Scientist: The target is a glycohydrolase toxin TNT-related protein from Actinomycetes, possibly a single domain of it: DASAWLQKLGVPREYRKEALQSFQPGTVSLEVAGSAQYGLRFFGGGSEALGRYITPNLPATRSDLALPSVNTMERLAQFRITEGSEYISGRVGPNFGYPGGGIQYYVPDPNVLVRVE

The starting binder is an antibody Fv, numbered sequentially along each chain: VH: QVQLVQSGAEVAKPGTSVKLSCKASGYNFTNLNLQWVKQRPGQGLEWIGTIDTFDGRTGYAQKFQGKATLTADKSSKTVYMHLSSLASEDSAVYYCARRIDDEYRDPDYWGQGTSVTVSS VL: DIVMTQSHLSMSTSLGDPVSITCKASQDIYKYLAWYQQKPGQSPRRLIYSASYRDIGVPDRFTGSGAGTDFTFTISSVQAEDLAVYYCQQNFDEPSTFGGGTKLEIK

Co-folded model of the target and the binder:
Amino acid sequence: DASAWLQKLGVPREYRKEALQSFQPGTVSLEVAGSAQYGLRFFGGGSEALGRYITPNLPATRSDLALPSVNTMERLAQFRITEGSEYISGRVGPNFGYPGGGIQYYVPDPNVLVRVE
Amino acid sequence: QVQLVQSGAEVAKPGTSVKLSCKASGYNFTNLNLQWVKQRPGQGLEWIGTIDTFDGRTGYAQKFQGKATLTADKSSKTVYMHLSSLASEDSAVYYCARRIDDEYRDPDYWGQGTSVTVSS
Amino acid sequence: DIVMTQSHLSMSTSLGDPVSITCKASQDIYKYLAWYQQKPGQSPRRLIYSASYRDIGVPDRFTGSGAGTDFTFTISSVQAEDLAVYYCQQNFDEPSTFGGGTKLEIK
């Protein structure tokens, strides 16, 4: 149960609904980061490099990731997830008028992310 | 836990320069931008600029281009602000702060401020 | 640059009363607006981000609302420790900009 995973991972109750709604139902899994677990994040404009949502693979479009227009997507950051950290993987749900459908990782504690490259 | 510790007060003569520092701890230094804010005595807050601590990319408010220069040292986890050609209007408290966007939902953190006094 | 206007430089209120402080942006900044509290001799502290979300540890009496160009910060029941200068800040576009501040005083 994804809600139980979020509680286990220390996500406050008021943010669990938002996190669950960011995914397509039935597509989520609880994962443990290996020694070489990476994700990417588009940023720019009103969006900064660090966030709780990263995507494992390119290509990925604004539509696939359901990103808001304030994020100009002009820059790309890569993060390594610290080995052993738990995270949620699944398909991006609809948001900001976009259908989603790309793969995203939700990392509840962004302090386990290390910017690389 | 998260701390931004700024260098001590400066007294400087007009026309000289000073270099202020902001040492970060308790988080992954290169993950988040640092910004600098000026506050003259009894006045409001002015945004000076920001630095991406990963690659050193900077952005400045127009008023501070040529006045302020931001640099970062990853090994010491410290950001520096160099203020050039000091004048009386540069007398202020200068804060460093961790730059926060709306997708990063952790508390903000500010340094304690560094007072710069420019006296003739 | 996006100009942030706080129309009142100061406001007087009584302990226990509600107070609202306004901030107007010169263009649409959606919800990319934060509210800061600064007590005398202290660094600013963010209370509200994304127009309406409280930072961790911020008491329930502090709320924010609005979107677009018009934003409101409300203290539902003013307490003695709330006497401070309050600033809005937009983080929609560079350069980031602050409002001029509103000083809250006891009448």
């Amino acid at each position: 149960d994804a809600s139980a995973w979020l509680q286990k991972l220390g996500v406050p109750r008021e943010y669990r609904k938002e996190a669950l709604q960011s995914f397509q139902p039935g597509t989520v899994s609880l994962e443990v980061a290996g020694s070489a677990q990476y994700g990417l994040r588009f940023f720019g404009g009103g969006s900064e490099a660090l966030g709780r949502y990263i995507t494992p693979n390119l290509p990925a479009t604004r539509s696939d990731l359901a990103l808001p227009s304030v994020n100009t997507m002009e820059r790309l950051a890569q993060f390594r997830i610290t080995e052993g950290s738990e995270y949620i993987s699944g398909r991006v749900g609809p948001n900001f008028g976009y259908p989603g459908g790309g793969i995203q990782y939700y990392v509840p504690d962004p302090n386990v992310l290390v910017r690389v490259e | 836990q998260v701390q931004l510790v700024q260098s001590g007060a400066e007294v400087a003569k007009p026309g000289t320069s000073v270099k202020l520092s902001c040492k970060a701890s308790g988080y992954n230094f290169t993950n988040l931008n640092l910004q600098w804010v000026k506050q003259r005595p009894g006045q409001g807050l002015e945004w000076i600029g920001t630095i991406d601590t990963f690659d050193g990319r900077t952005g400045y408010a127009q008023k501070f281009q040529g006045k302020a220069t931001l640099t970062a040292d990853k090994s010491s986890k410290t950001v520096y602000m160099h203020l050039s050609s000091l004048a009386s209007e540069d007398s202020a408290v200068y804060y460093c702060a961790r730059r926060i966007d709306d997708e990063y939902r952790d508390p903000d953190y500010w340094g304690q401020g560094t007072s710069v006094t420019v006296s003739s | 640059d996006i100009v942030m206007t706080q129309s009142h430089l100061s406001m007087s209120t009584s302990l226990g009363d509600p107070v609202s402080i306004t901030c107007k942006a010169s263009q649409d900044i959606y919800k990319y607006l934060a509210w800061y509290q600064q007590k005398p001799g202290q660094s600013p502290r963010r209370l509200i981000y994304s127009a309406s979300y409280r930072d961790i540890g911020v008491p329930d009496r502090f709320t924010g609302s609005g979107a677009g160009t018009d934003f409101t910060f409300t203290i539902s029941s003013v307490q003695a420790e709330d006497l401070a200068v309050y600033y809005c800040q937009q983080n929609f576009d560079e350069p980031s900009t602050f409002g001029g501040g509103t000083k809250l005083e006891i009448k």

Where does it sit?

Colleague: The heavy chain meets the target's E48 and L50 in a loop, R41 and R75 on strands, and the tail through E117. The light chain reaches the target's helical Y15 and loop residue V70. All structures here, and all gains, losses and ties, are computed estimates rather than measurements.

Scientist: Light-chain N91, in CDR-L3, only grazes target G46. Does N91K make the binder stick better?

Colleague: Yes, predicted binding improves, and this becomes the parent sequence. Lysine merely brushes target G46 and V70, so its own contacts don't explain the gain. It may act indirectly, since light-chain F92 and heavy-chain Y104 gain backbone hydrogen bonds with target G46 and R52, respectively.

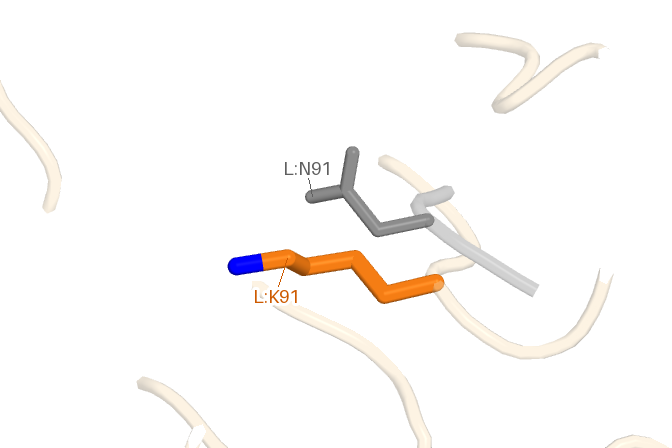
Light-chain N91K, with no target residue near enough to draw; close-ups show old side chains in gray, new ones in orange and target residues in blue. Only one of the repeated predictions is pictured each time, with dashes for its possible hydrogen bonds; the description keeps to bonds found in a majority of the models.

Scientist: Besides that backbone bond, light-chain F92 rests on target V70. Does F92W bind better?

Colleague: No, it is predicted to bind worse. Tryptophan keeps V70 but loses the G46 bond, and several CDR-H3 contacts disappear. The larger ring may unsettle the loops.

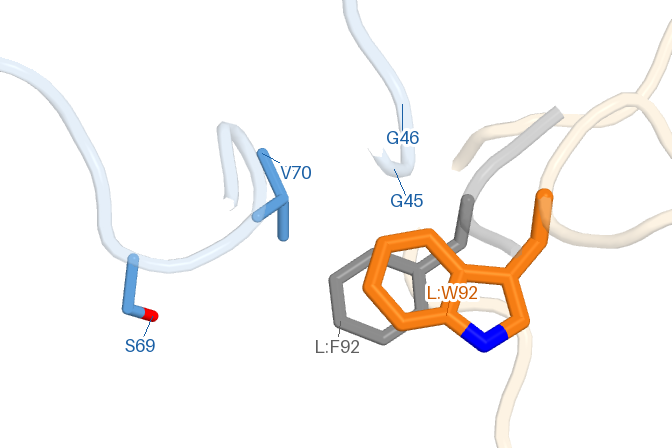
Light-chain F92W with target G45, G46, S69 and V70.

Scientist: Heavy-chain R57, in CDR-H2, lies against target R75, positive beside positive. How does binding shift with R57T?

Colleague: It hardly shifts in the prediction. Threonine removes the like-charge pairing and hydrogen-bonds to R75, while heavy-chain R105 loses its salt bridge to target E18. The parent sequence stays.

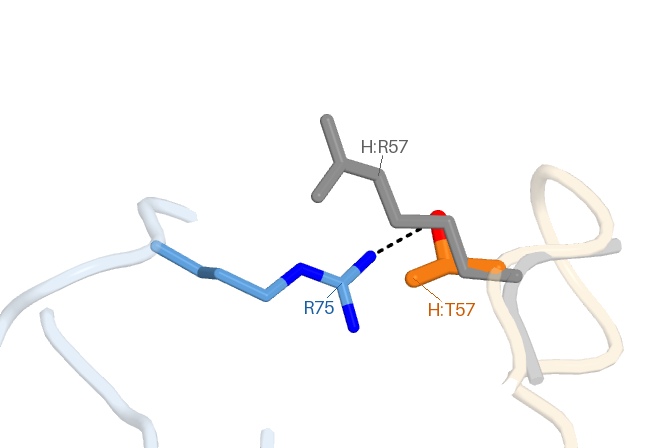
Heavy-chain R57T with target R75.

Scientist: Light-chain K91 just skims target G46 and V70. Would K91T help?

Colleague: No, it makes predicted binding worse. Threonine skims the same residues, though light-chain Y49 loses its hydrogen bond to target Y15. Lysine's length or charge may matter, but the contacts don't show how.

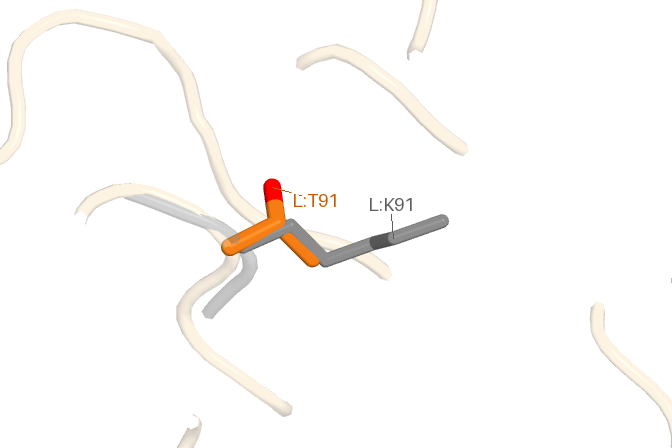
Light-chain K91T, with no target residue near enough to draw.

Scientist: Heavy-chain L32 touches target L50, F54 lies along the target's R115 to E117, and D55 and R57 face target R75, D55 through a salt bridge. Do L32Y, F54W, D55Q and R57Q together bind better?

Colleague: No, predicted binding is far worse. The new rings keep the old partners and both glutamines hydrogen-bond to R75, but heavy-chain Y104 loses its hydrogen bonds. Giving up D55's salt bridge is a plausible cost, though this round isolates nothing.

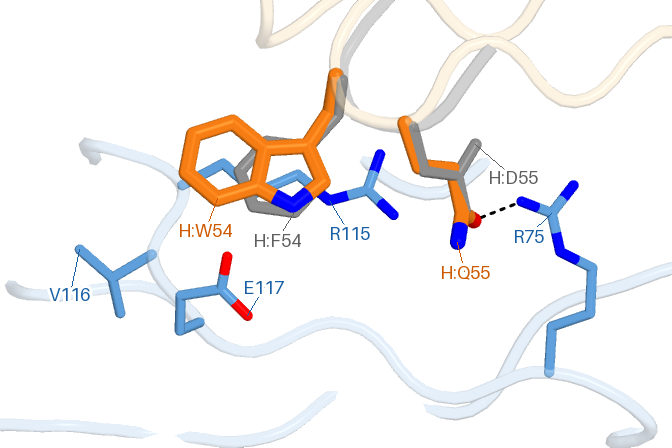
Heavy-chain F54W and D55Q with target R75, R115, V116 and E117.

Scientist: Heavy-chain D101, in CDR-H3, forms a salt bridge with target R41 and sits against target E48, hydrogen-bonding to its backbone. What does D101E do?

Colleague: Modelled binding stays about level. Glutamate keeps those contacts, so the extra length seems tolerated but brings no advantage.

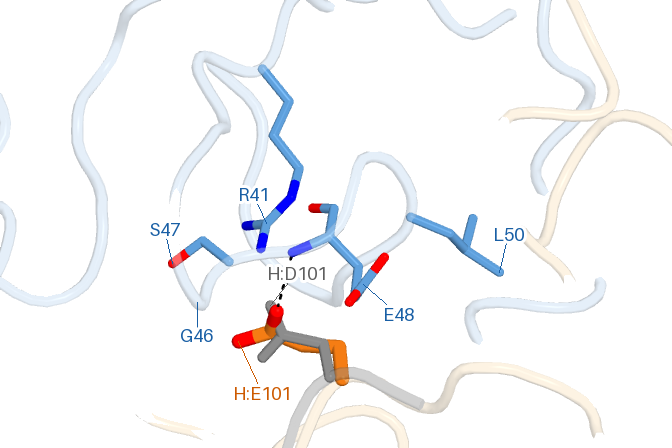
Heavy-chain D101E with target R41, G46, S47, E48 and L50.

Scientist: Near D101, heavy-chain Y104 contacts target L50, R52, P110 and N111. Light-chain Y49, in the framework, and light-chain Y53, in CDR-L2, both meet target Y15. Do heavy-chain D101V and Y104E with light-chain Y49R and Y53R improve things?

Colleague: No, predicted binding stays roughly where it was. Valine settles against target L50, G51 and P110, and the glutamate makes a backbone hydrogen bond with Y15. The new R49 barely reaches Y15, and R53 finds no lasting partner. Valine's nonpolar contacts may offset the lost polar ones.

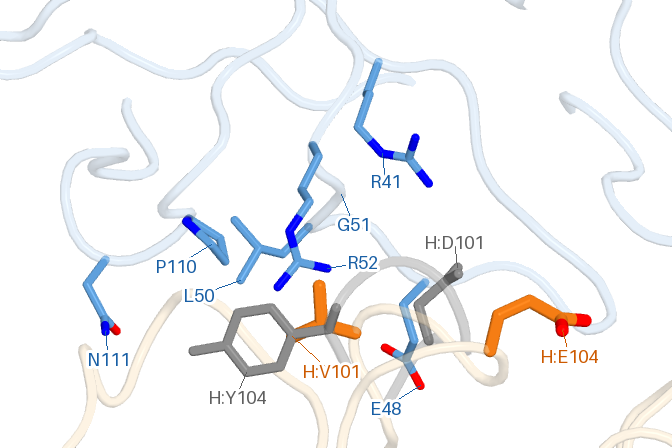
Heavy-chain D101V and Y104E with target R41, E48, L50, G51, R52, P110 and N111.

Scientist: In CDR-L1, light-chain Y30 grazes target S69 and Y32 leans on target V70. Do Y30L and Y32F bind better when combined with heavy-chain R57E, facing target R75, and D101H, facing target R41 and E48?

Colleague: No, computed binding falls sharply. E57 gains a salt bridge to R75, F32 keeps V70, and L30 has no steady contact. H101 touches target S47 and E48 but loses the R41 bridge and the backbone bond. That may hurt without valine's compensating contacts, but no single change can be blamed.

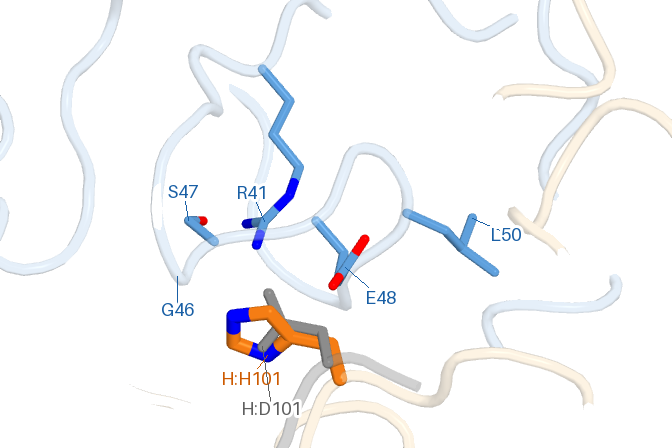
Heavy-chain D101H with target R41, G46, S47, E48 and L50.

Scientist: Heavy-chain N33, in CDR-H1, hydrogen-bonds to target E48. How does binding shift with N33Y?

Colleague: It shifts far downward in the prediction. Tyrosine reaches target F43 and hydrogen-bonds to R75, but gives up E48. The ring is probably too bulky for this spot.

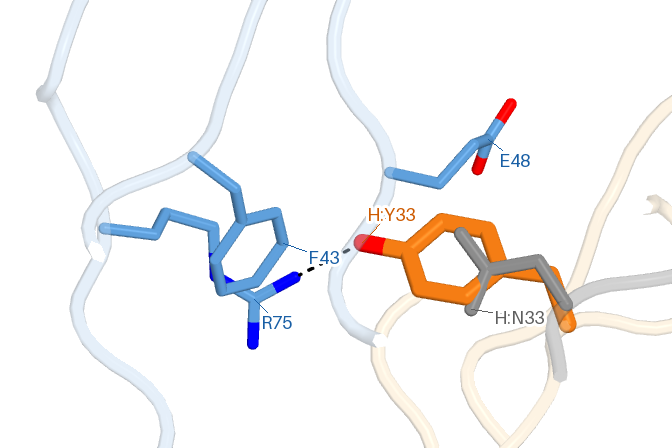
Heavy-chain N33Y with target F43, E48 and R75.

Scientist: Heavy-chain R105, in CDR-H3, bridges to target E18 and lies against target Y15 and the like-charged R52. Does R105G stick better?

Colleague: No, expected binding is little changed. Glycine retains only a faint touch on R52, and heavy-chain E103 loses contacts too. Relief from repulsion may balance the losses.

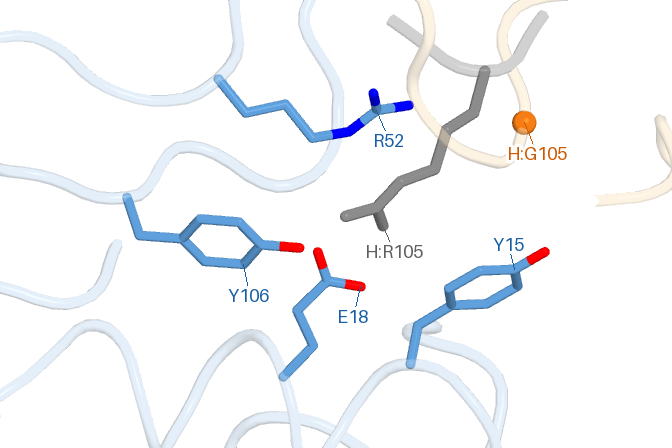
Heavy-chain R105G with target Y15, E18, R52 and Y106.

Scientist: Heavy-chain T30 brushes target R115, and F54 covers the target's tail. Light-chain Y30 is at the edge of target S69, and F92 meets target G46 and V70. Do heavy-chain T30I and F54R with light-chain Y30F and F92Y bind better?

Colleague: No, predicted binding stays about the same. I30 lies against target R115 and E117, F30 still grazes S69, and Y92 adds a hydrogen bond to S69. R54 hydrogen-bonds to the tail's backbone but brings positive charge near R115, which may cancel the gains.

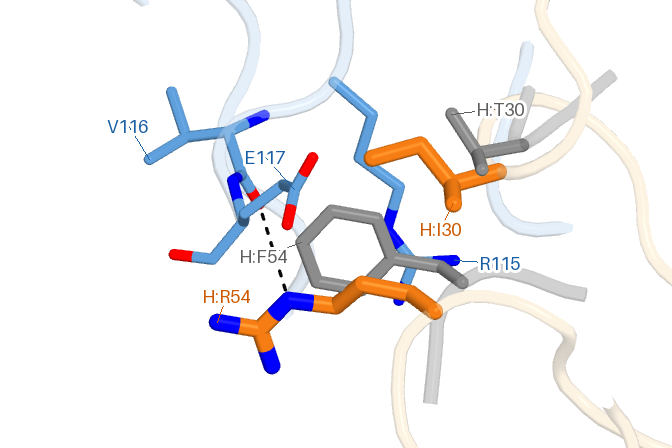
Heavy-chain F54R and T30I with target R115, V116 and E117.

Scientist: Heavy-chain R57 still sits against target R75. How does binding shift with R57N?

Colleague: The prediction shows no real shift. Like threonine, asparagine hydrogen-bonds to R75, which suggests the like-charge pairing costs little.

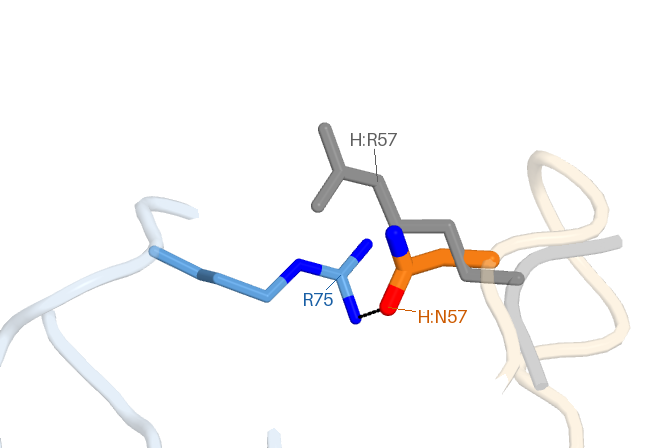
Heavy-chain R57N with target R75.

Scientist: Light-chain Y53 rests against target Y15. Does Y53R on its own help?

Colleague: Yes, predicted binding improves, giving a new parent sequence. Arginine keeps the Y15 contact and forms a salt bridge with target E18, which heavy-chain R105 releases. It probably suits this helix by serving both the ring and the acid. In the earlier combination it made neither contact, so context seems to matter.

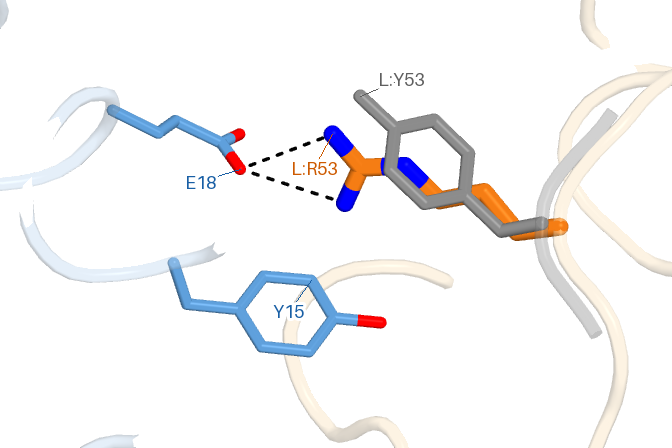
Light-chain Y53R with target Y15 and E18.

Scientist: Heavy-chain D55 pairs with target R75. Does D55R bind better?

Colleague: No, it is predicted to bind much worse. Arginine bridges to target E117 instead but comes close to target R115, and heavy-chain E103 loses contacts. This positive patch seems to need the acid, consistent with the round containing D55Q.

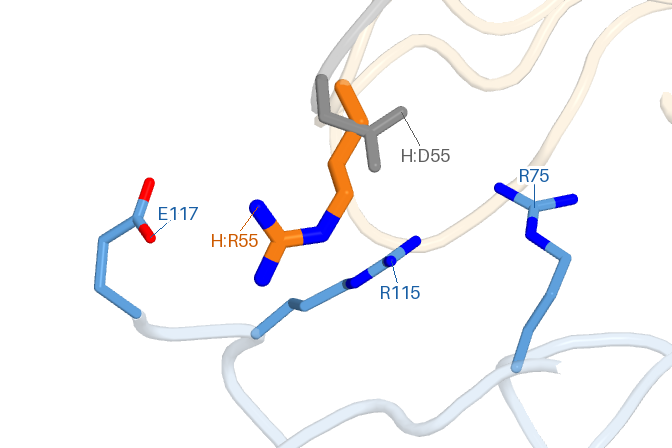
Heavy-chain D55R with target R75, R115 and E117.

Scientist: Heavy-chain R57 touches target R75, R99 bridges to target E48, and E103 bridges to target R41 while contacting target R52 and Y53. Light-chain S96 has no steady partner. What happens with heavy-chain R57Y, R99K and E103D plus light-chain S96T?

Colleague: Predicted binding shifts upward, and this becomes the parent sequence. Y57 lies against R75 without repulsion, and K99 keeps the E48 bridge. D103 gives up R41 but nestles against R52, keeping its backbone bonds and Y53. T96 makes no lasting contact. The fit at R75 or R52 may help, but the credit can't be divided.

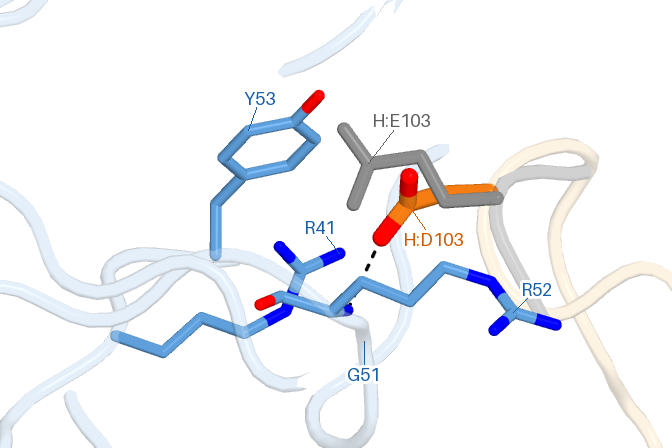
Heavy-chain E103D with target R41, G51, R52 and Y53.

Scientist: With heavy-chain D103 against target R52 and Y53, does D103G stick better?

Colleague: No, modelled binding holds roughly steady, so the parent sequence stays. Glycine keeps only a backbone hydrogen bond with R52, suggesting the side chain adds little.

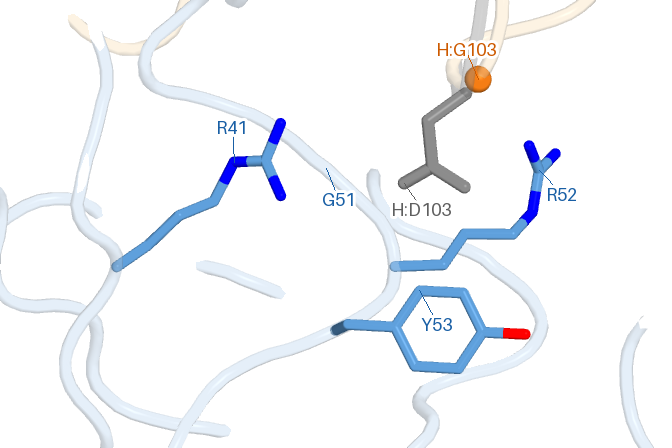
Heavy-chain D103G with target R41, G51, R52 and Y53.

Scientist: Which design comes out best overall?

Colleague: The one carrying light-chain Y53R, N91K and S96T with heavy-chain R57Y, R99K and E103D. It has a confidently modelled interface and is predicted to bind far better than the start: VH: QVQLVQSGAEVAKPGTSVKLSCKASGYNFTNLNLQWVKQRPGQGLEWIGTIDTFDGYTGYAQKFQGKATLTADKSSKTVYMHLSSLASEDSAVYYCARKIDDDYRDPDYWGQGTSVTVSS VL: DIVMTQSHLSMSTSLGDPVSITCKASQDIYKYLAWYQQKPGQSPRRLIYSASRRDIGVPDRFTGSGAGTDFTFTISSVQAEDLAVYYCQQKFDEPTTFGGGTKLEIK

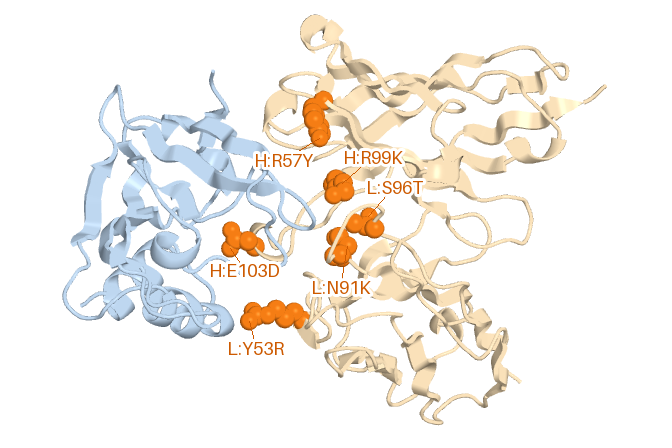
The final complex, with the target pale blue, the binder pale orange and side chains that differ from the start as orange spheres.

Scientist: So what does this target want from a binder?

Colleague: The predictions favor acids at heavy-chain 52 and 55 facing the target's R75 and R115, a positive residue at heavy-chain 99 for target E48, and a small polar one at heavy-chain 33. In the best design, heavy-chain L32 and Y104 cover target L50, F54 covers the tail and D101 pairs with target R41, though some of these tolerate replacement in combination. On the light chain, the predictions favor arginine at 53 for target Y15 and E18, lysine at 91, and phenylalanine over tryptophan at 92 against target V70.

Heavy-chain 57, 103 and 105 look forgiving. The changes to avoid are a bulky ring at heavy-chain 33, a positive charge at heavy-chain 55, and threonine or tryptophan at light-chain 91 and 92, respectively.